The target is a lipase/acylhydrolase with a GDSL-like motif from Desulfosporosinus sp. BG. The site was a largely helical surface, with some strand and loop, that mixed hydrophobic, polar and charged side chains.

Target sequence: MRSILSLNDLAKEDQFKVRLDSYLGNLKQTMKVLRSTNPNSIVIFLGLYNPYEKASNVEDIRLLNEWNYNTQQVVEEDGKGIFIPTYDLLKFNLGQYIAKDGLHPNSAGYQALANRVSKSVETIITNS

Starting nanobody, numbered sequentially rather than by an antibody scheme: EVQLVESGGGLVQAGGSLRLSCVASGITFNLILMAWYRQPPGNERDWVATIFLKMTFYADSVKGRFTVSRDNAKNTLYLQMNSLEPEDTATYYCWDVLRNIWGQGTLVTVSS

Structure prediction before any mutation:
Amino acid sequence: MRSILSLNDLAKEDQFKVRLDSYLGNLKQTMKVLRSTNPNSIVIFLGLYNPYEKASNVEDIRLLNEWNYNTQQVVEEDGKGIFIPTYDLLKFNLGQYIAKDGLHPNSAGYQALANRVSKSVETIITNS
Amino acid sequence: EVQLVESGGGLVQAGGSLRLSCVASGITFNLILMAWYRQPPGNERDWVATIFLKMTFYADSVKGRFTVSRDNAKNTLYLQMNSLEPEDTATYYCWDVLRNIWGQGTLVTVSS
């Protein structure tokens, strides 16, 4: 359960719900279009990590997790969509994996993500 | 109230094995995205393994030696640790990533 929320956190939650609902609707439509055009393709969706973890409060982290949970469900409902979690990998290793712009992965970060994507693809191919 | 409780830690000689358990309590539990982290003495937490739906992921340092698994009927996450080395000495934590809930940790000491 979440801790006590500030007024700024309550405003973020209201805006977040509107943006998440819009995003999920757009994501569902995008997946439908991709599937109608490409009935057998595997779609890989990378989940969100938080490059701003050190500046994030408890509510920010809860909202990130809610975003990942809901996008994961939409992607997996497709049947051939694969959600790749990233937050669990990068949360404690931002200095090692994030570039100097404070946002994008550096070379080591991209390699860590690529390894996870590769393992996910291997699992799907092996199980098909 | 959802809680995670690790157990199974202890003292083991190098080359030995341990199985850690992480039992979830509180509500009907769906263990969608779970991870094991470890914190060696005097160091930061290191990622060990992740289980997500049917997929498992491992840090290079433990690949081939550790196996993460879960039993949804028992609300339990497991970490089977084989061929233990002194470098595996750490407090091991389970983490429900999407709920952002951590266990209290269980200490594993591997003697040479």

All structures and changes in binding described here were computed predictions, with nothing measured at the bench.

In the starting model, the binder's CDR2 lay against the target from Gln72 and Glu76, across Pro85, to Arg116 and Ser120. CDR1 and CDR3 met at target Tyr69, while framework aromatics joined CDR3 along the target's Asp88 to Phe92 stretch. Each round mutated the parent sequence, meaning the best design up to that point, and only an improvement replaced it.

Round 1 tried Thr50Val + Phe52Trp, which was predicted to bind far worse. Binder Thr50 had hydrogen-bonded to target Asp88, and Phe52 had rested on the target's Gln72, Phe83 and Pro85. Valine lacks the hydroxyl and tryptophan needs more room, but the variant could not be placed reliably, so both explanations remain inferences.

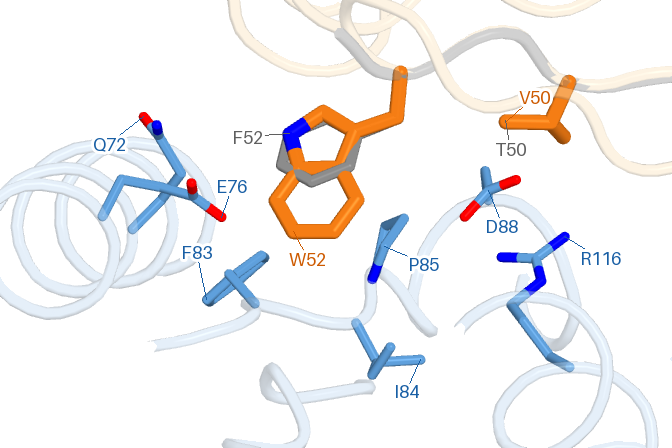
Thr50Val + Phe52Trp overlaid on the parent's pose near target Gln72, Phe83, Pro85 and Asp88, with old side chains gray, new ones orange and target residues blue. The close-ups each come from a single predicted structure, whose polar contacts are dashed; a bond that most other predictions lack is treated as absent in the text.

In round 2, Leu33Gln + Leu98Ile also gave far worse predicted binding. The two leucines had covered target Pro85 and Tyr69, respectively. No dependable pose emerged, though a polar amide could be a poor partner for the proline ring.

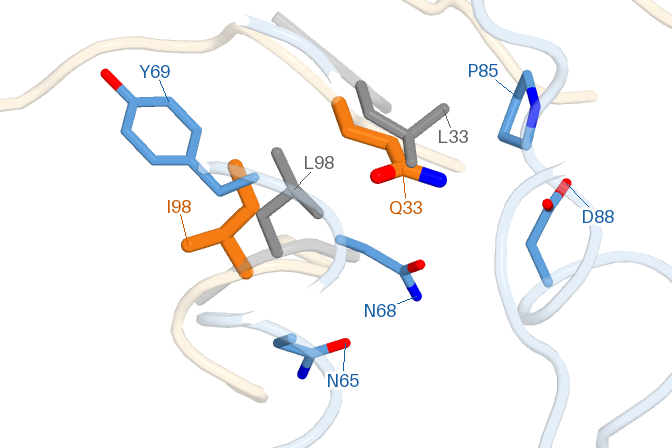
Leu33Gln + Leu98Ile with target Tyr69, Pro85 and Asp88.

Round 3 brought Leu53Glu + Val97Ile, and the prediction was again for far worse binding. Binder Leu53 had touched target Glu76, while Val97 sat against target Asp88 and made a backbone hydrogen bond to Asn65. Charge repulsion or crowding was plausible, but there was no trustworthy pose to distinguish them.

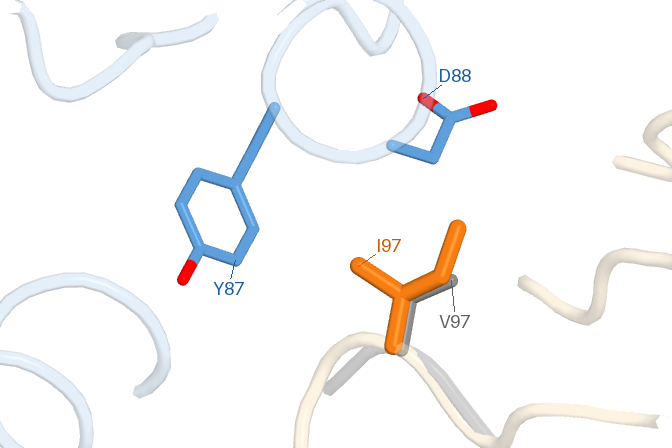
Val97Ile overlaid on the parent's pose beside target Tyr87 and Asp88.

Phe52Glu + Leu98Ile, in round 4, was predicted to bind about as well as the parent sequence. Binder Glu52 gave up the ring's packing and sat near the like-charged target Glu76, so the contacts do not explain this tolerance. Ile98 still reached target Tyr69, making Leu33Gln the likelier problem in round 2.

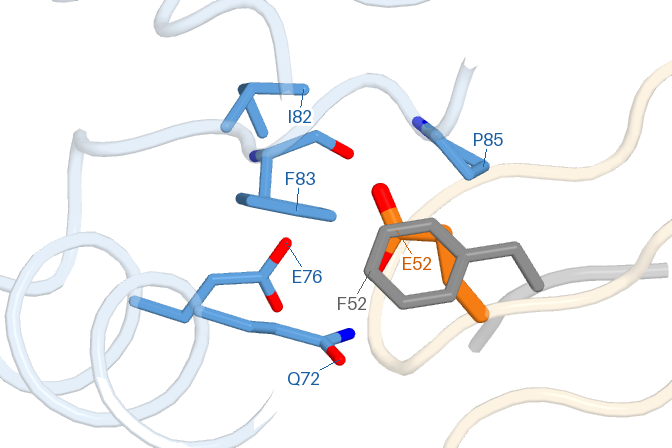
Phe52Glu among target Gln72, Glu76, Phe83 and Pro85.

Round 5 combined Phe52Arg + Leu98Met and was predicted to bind far worse. The old side chains had packed around target Pro85 and Tyr69, and the new ones could not be located with confidence. Since glutamate had been tolerated at binder position 52, losing the ring was not a sufficient explanation.

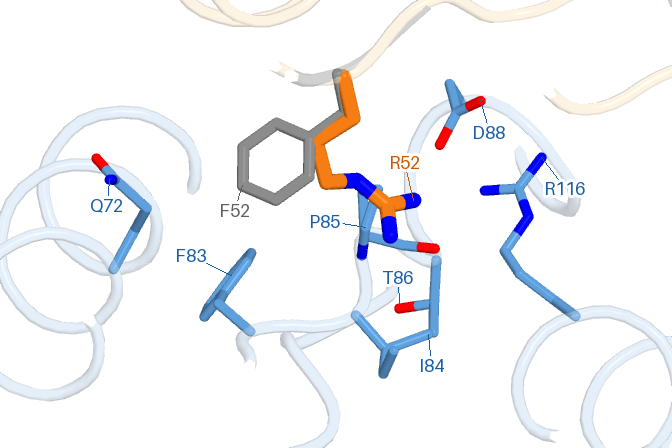
Phe52Arg overlaid on the parent's pose near target Phe83, Pro85, Asp88 and Arg116.

Round 6 combined Leu53Glu + Leu98Phe and was predicted to bind far better. In CDR3, Phe98 covered target Asn68 as well as Tyr69, as might suit a broad ring lying on a helix. Binder Glu53 hydrogen-bonded to target Gln72, though close to the negative Glu76, and framework Tyr37 gained a bond to the backbone of target Leu89.

Neither mutation could be credited alone, and both entered the parent sequence. The presence of Glu53 here also shifted suspicion for round 3 toward Val97Ile.

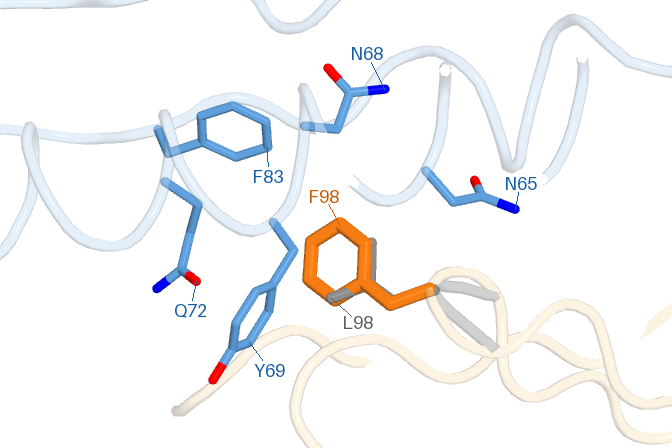
Leu98Phe with target Asn65, Asn68, Tyr69 and Gln72.

With Met55Tyr + Phe57Asn in round 7, modelled binding became far worse. Binder Met55 had lain against target Ile82, Ser120 and Thr123, and Phe57 against target Pro85, Arg116 and Lys119. The new pose was uncertain, but a rigid ring may not fit where methionine did, and asparagine offers much less packing surface than phenylalanine.

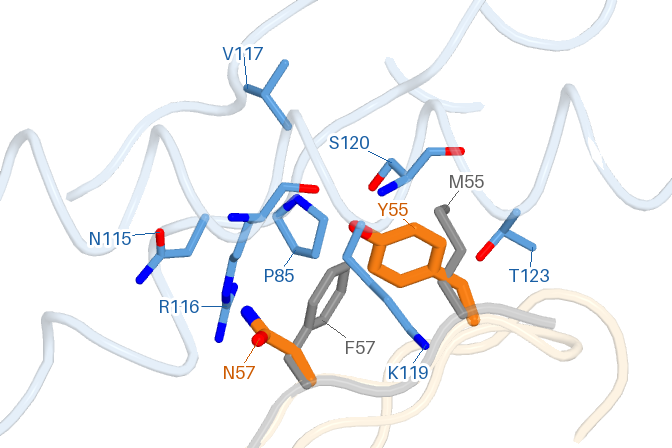
Met55Tyr + Phe57Asn overlaid on the parent's pose near target Arg116, Lys119, Ser120 and Thr123.

Round 8, Leu33Asn + Asn100Asp, left predicted binding essentially unchanged. Binder Asn33 traded packing on target Pro85 for a hydrogen bond to Gln72, and nearby contacts were both gained and lost. Binder position 100 only grazed target Ile61 and Asn65 in either form. Polarity alone therefore seemed unlikely to explain the earlier Leu33Gln variant.

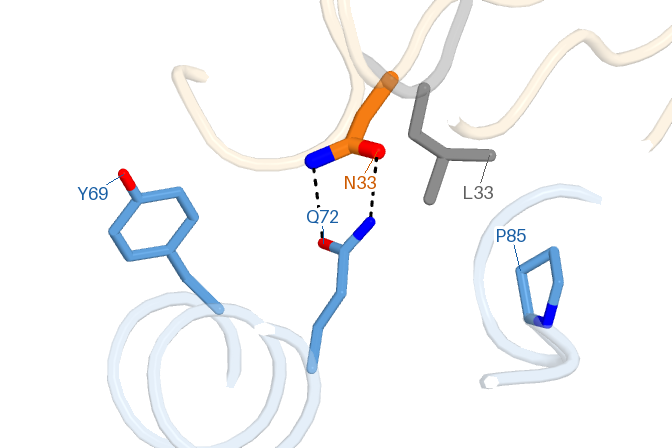
Leu33Asn with target Tyr69, Gln72 and Pro85.

Glu53Leu + Phe57Tyr followed in round 9 and was predicted to bind better. Binder Tyr57 kept the ring's contacts with target Pro85, Arg116 and Lys119 and added a hydrogen bond to Ser120. Restoring Leu53 sacrificed the bond to target Gln72 but replaced the like-charge approach to Glu76 with packing. Either change could have helped, and both were carried forward alongside Phe98.

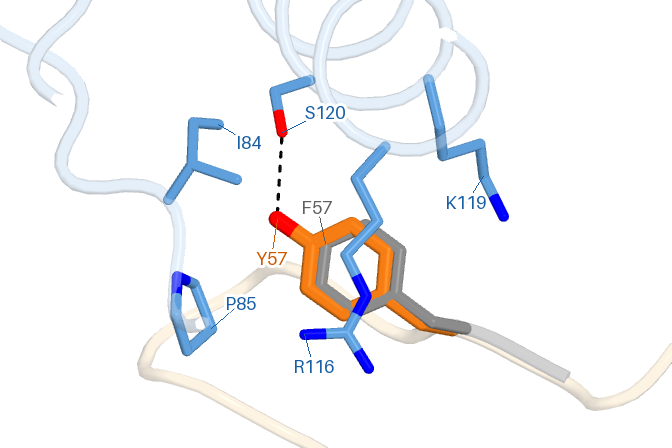
Phe57Tyr with target Pro85, Arg116, Lys119 and Ser120.

In round 10, Phe98Asp + Asn100Gln made predicted binding far worse. Binder Phe98 had spanned target Asn68, Tyr69 and Gln72, whereas Asn100 was peripheral. Exchanging that ring for a small charged group seemed the likelier cause, although no reliable pose was available to support this.

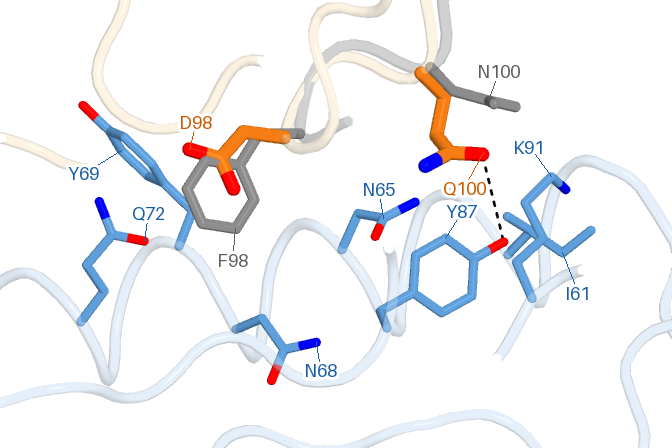
Phe98Asp + Asn100Gln with target Ile61, Asn65, Asn68 and Tyr69.

The round 11 variant, Tyr57Gln + Phe98Leu, was expected to bind far worse. The nanobody shifted, with its Gln57 leaving the target's Arg116 helix to hydrogen-bond to Asp88. Leu98 still touched target Asn68 and Tyr69, but binder Tyr37 lost both bonds to the target backbone. The new polar contacts apparently did not make up for the old arrangement.

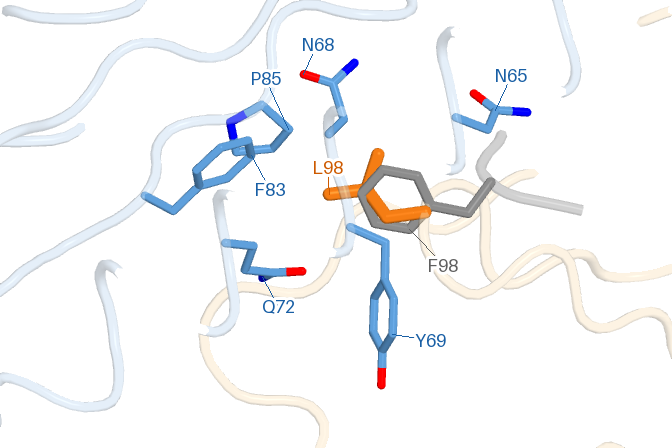
Phe98Leu with target Asn68, Tyr69, Gln72 and Phe83.

Round 12 tested Phe29Val + Trp95Tyr, with little change in predicted binding. Binder Val29 lost steady contact with target Tyr69, and Tyr95 kept target Lys91 while releasing Tyr87 and Asp88. Those lost contacts appeared dispensable, but the parent sequence stayed as it was.

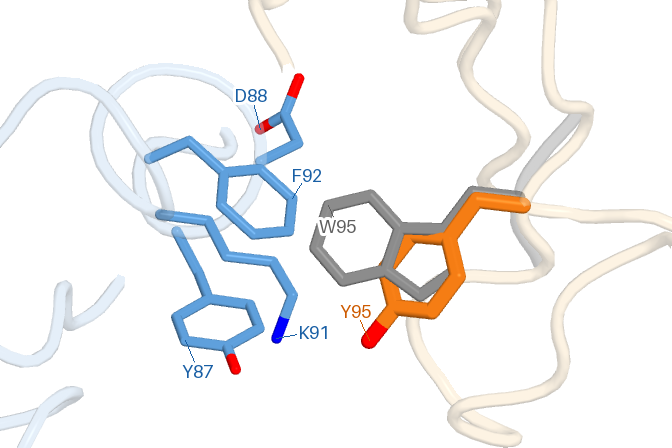
Trp95Tyr with target Tyr87, Asp88, Lys91 and Phe92.

For Val97Thr + Phe98Leu in round 13, computed binding was far worse. Threonine put a hydroxyl where valine had packed against target Asp88, and leucine removed the ring lying on target Asn68, Tyr69 and Gln72. The complex was too uncertain to show which mattered.

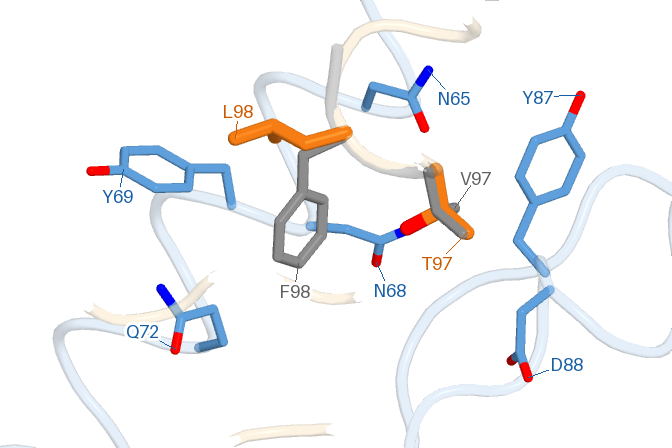
Val97Thr + Phe98Leu overlaid on the parent's pose near target Asn65, Asn68, Tyr69 and Asp88.

Round 14 introduced Phe29Tyr + Phe98Asp, also predicted to bind far worse. Binder Asp98 made a backbone hydrogen bond to target Asn65 in place of the ring's packing, and binder positions 29 and 32 both lost hold of target Tyr69. The same CDR1 losses had been tolerated in round 12, which pointed toward position 98.

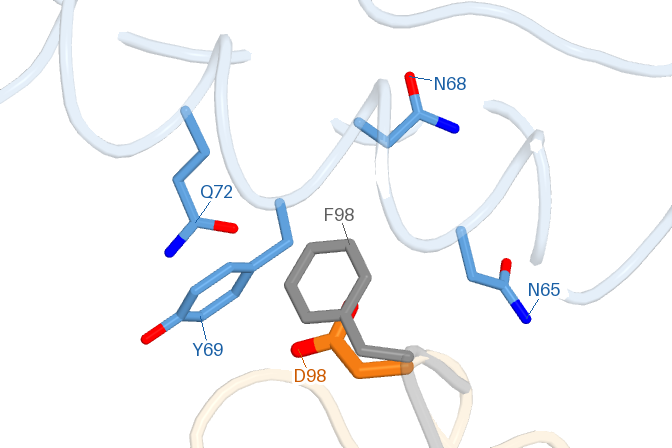
Phe98Asp with target Asn65, Asn68, Tyr69 and Gln72.

Phe29Tyr + Tyr57His, in round 15, yielded far worse modelled binding. Binder Tyr29 found no steady partner, and His57 moved to target Leu89, abandoning the Ser120 hydrogen bond and nearby packing. The pose shifted much as in round 11, again costing binder Tyr37 its bonds, which suggested that a six-membered ring at position 57 helped seat the nanobody.

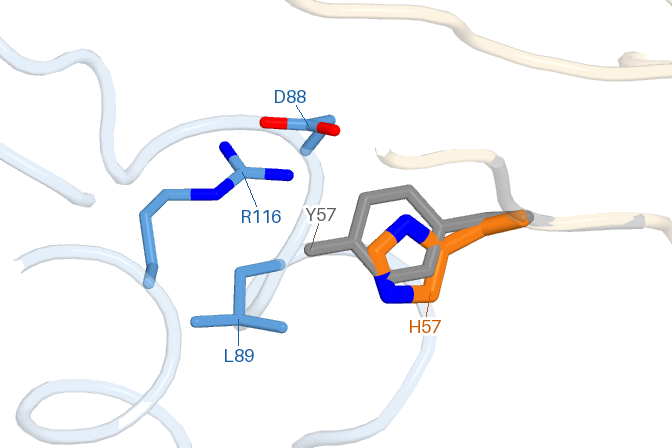
Tyr57His near target Asp88, Leu89 and Arg116, with the parent overlaid on the variant's pose.

Round 16 paired Phe29Ser + Phe98Leu, and the variant was predicted to bind far worse. Both phenylalanines had leaned on target Tyr69, so removing them together may have left it poorly covered, though the model settled on no convincing pose.

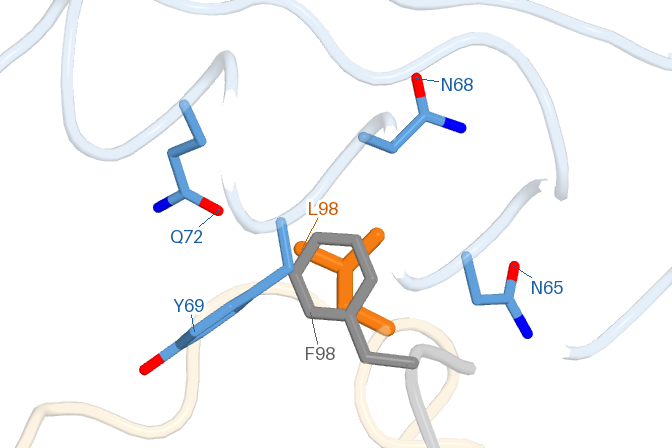
Phe98Leu beside target Asn65, Asn68, Tyr69 and Gln72.

In round 17, Ile32Arg + Leu53Met was predicted to bind far worse. Binder Arg32 exchanged packing on target Tyr69 for a salt bridge with Glu76, while Met53 moved from that glutamate to target Ser120, Thr123 and Ile124. In the shifted pose, framework Tyr37 lost its hydrogen bonds and Trp47 left target Leu89, losses that probably outweighed the salt bridge.

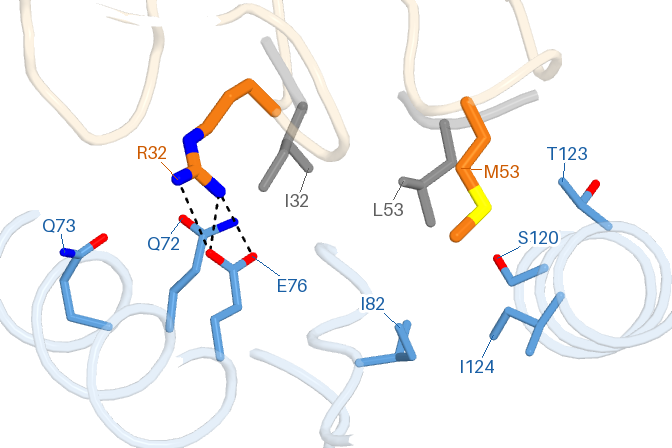
Ile32Arg + Leu53Met near target Glu76, Ser120, Thr123 and Ile124, with the parent overlaid on the variant's pose.

The best design was the one from round 9, which differed from the start by Phe57Tyr + Leu98Phe. It had a confidently modelled interface and was predicted to bind far better than the starting nanobody.

Final sequence: EVQLVESGGGLVQAGGSLRLSCVASGITFNLILMAWYRQPPGNERDWVATIFLKMTYYADSVKGRFTVSRDNAKNTLYLQMNSLEPEDTATYYCWDVFRNIWGQGTLVTVSS

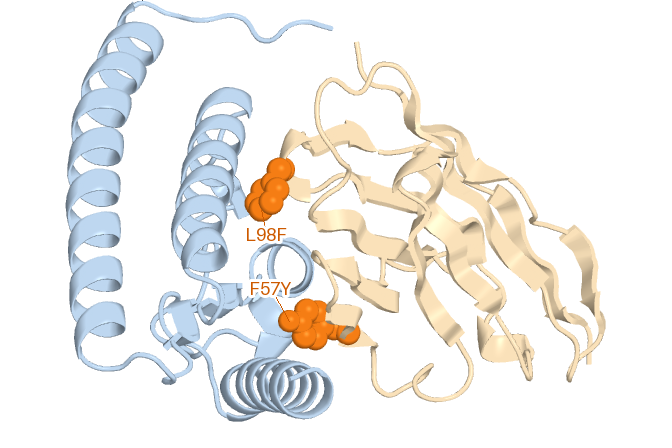
The whole final complex, with the target pale blue, the binder pale orange and the Phe57Tyr + Leu98Phe side chains as orange spheres.

For this target, the predictions favored an aromatic ring on each of two helices: binder Phe98 against target Asn68, Tyr69 and Gln72, and binder Tyr57 against target Arg116, Lys119 and neighboring Pro85, with a hydrogen bond to Ser120. The preferred pose also kept binder Tyr37 bonded to the backbone of target Asp88 and Leu89, with binder Thr50 and Val97 beside that aspartate and hydrophobic Leu53 and Met55 completing the CDR2 contact.

Binder positions 29, 33, 52, 95 and 100 each tolerated a substitution, though other changes there appeared in poorly faring pairs. Because mutations always came in twos, these assignments remain inferences. The predictions argued against smaller or more polar replacements for Tyr57 and Phe98, against altering Val97, and against gaining a salt bridge or hydrogen bond at the price of displacing the framework.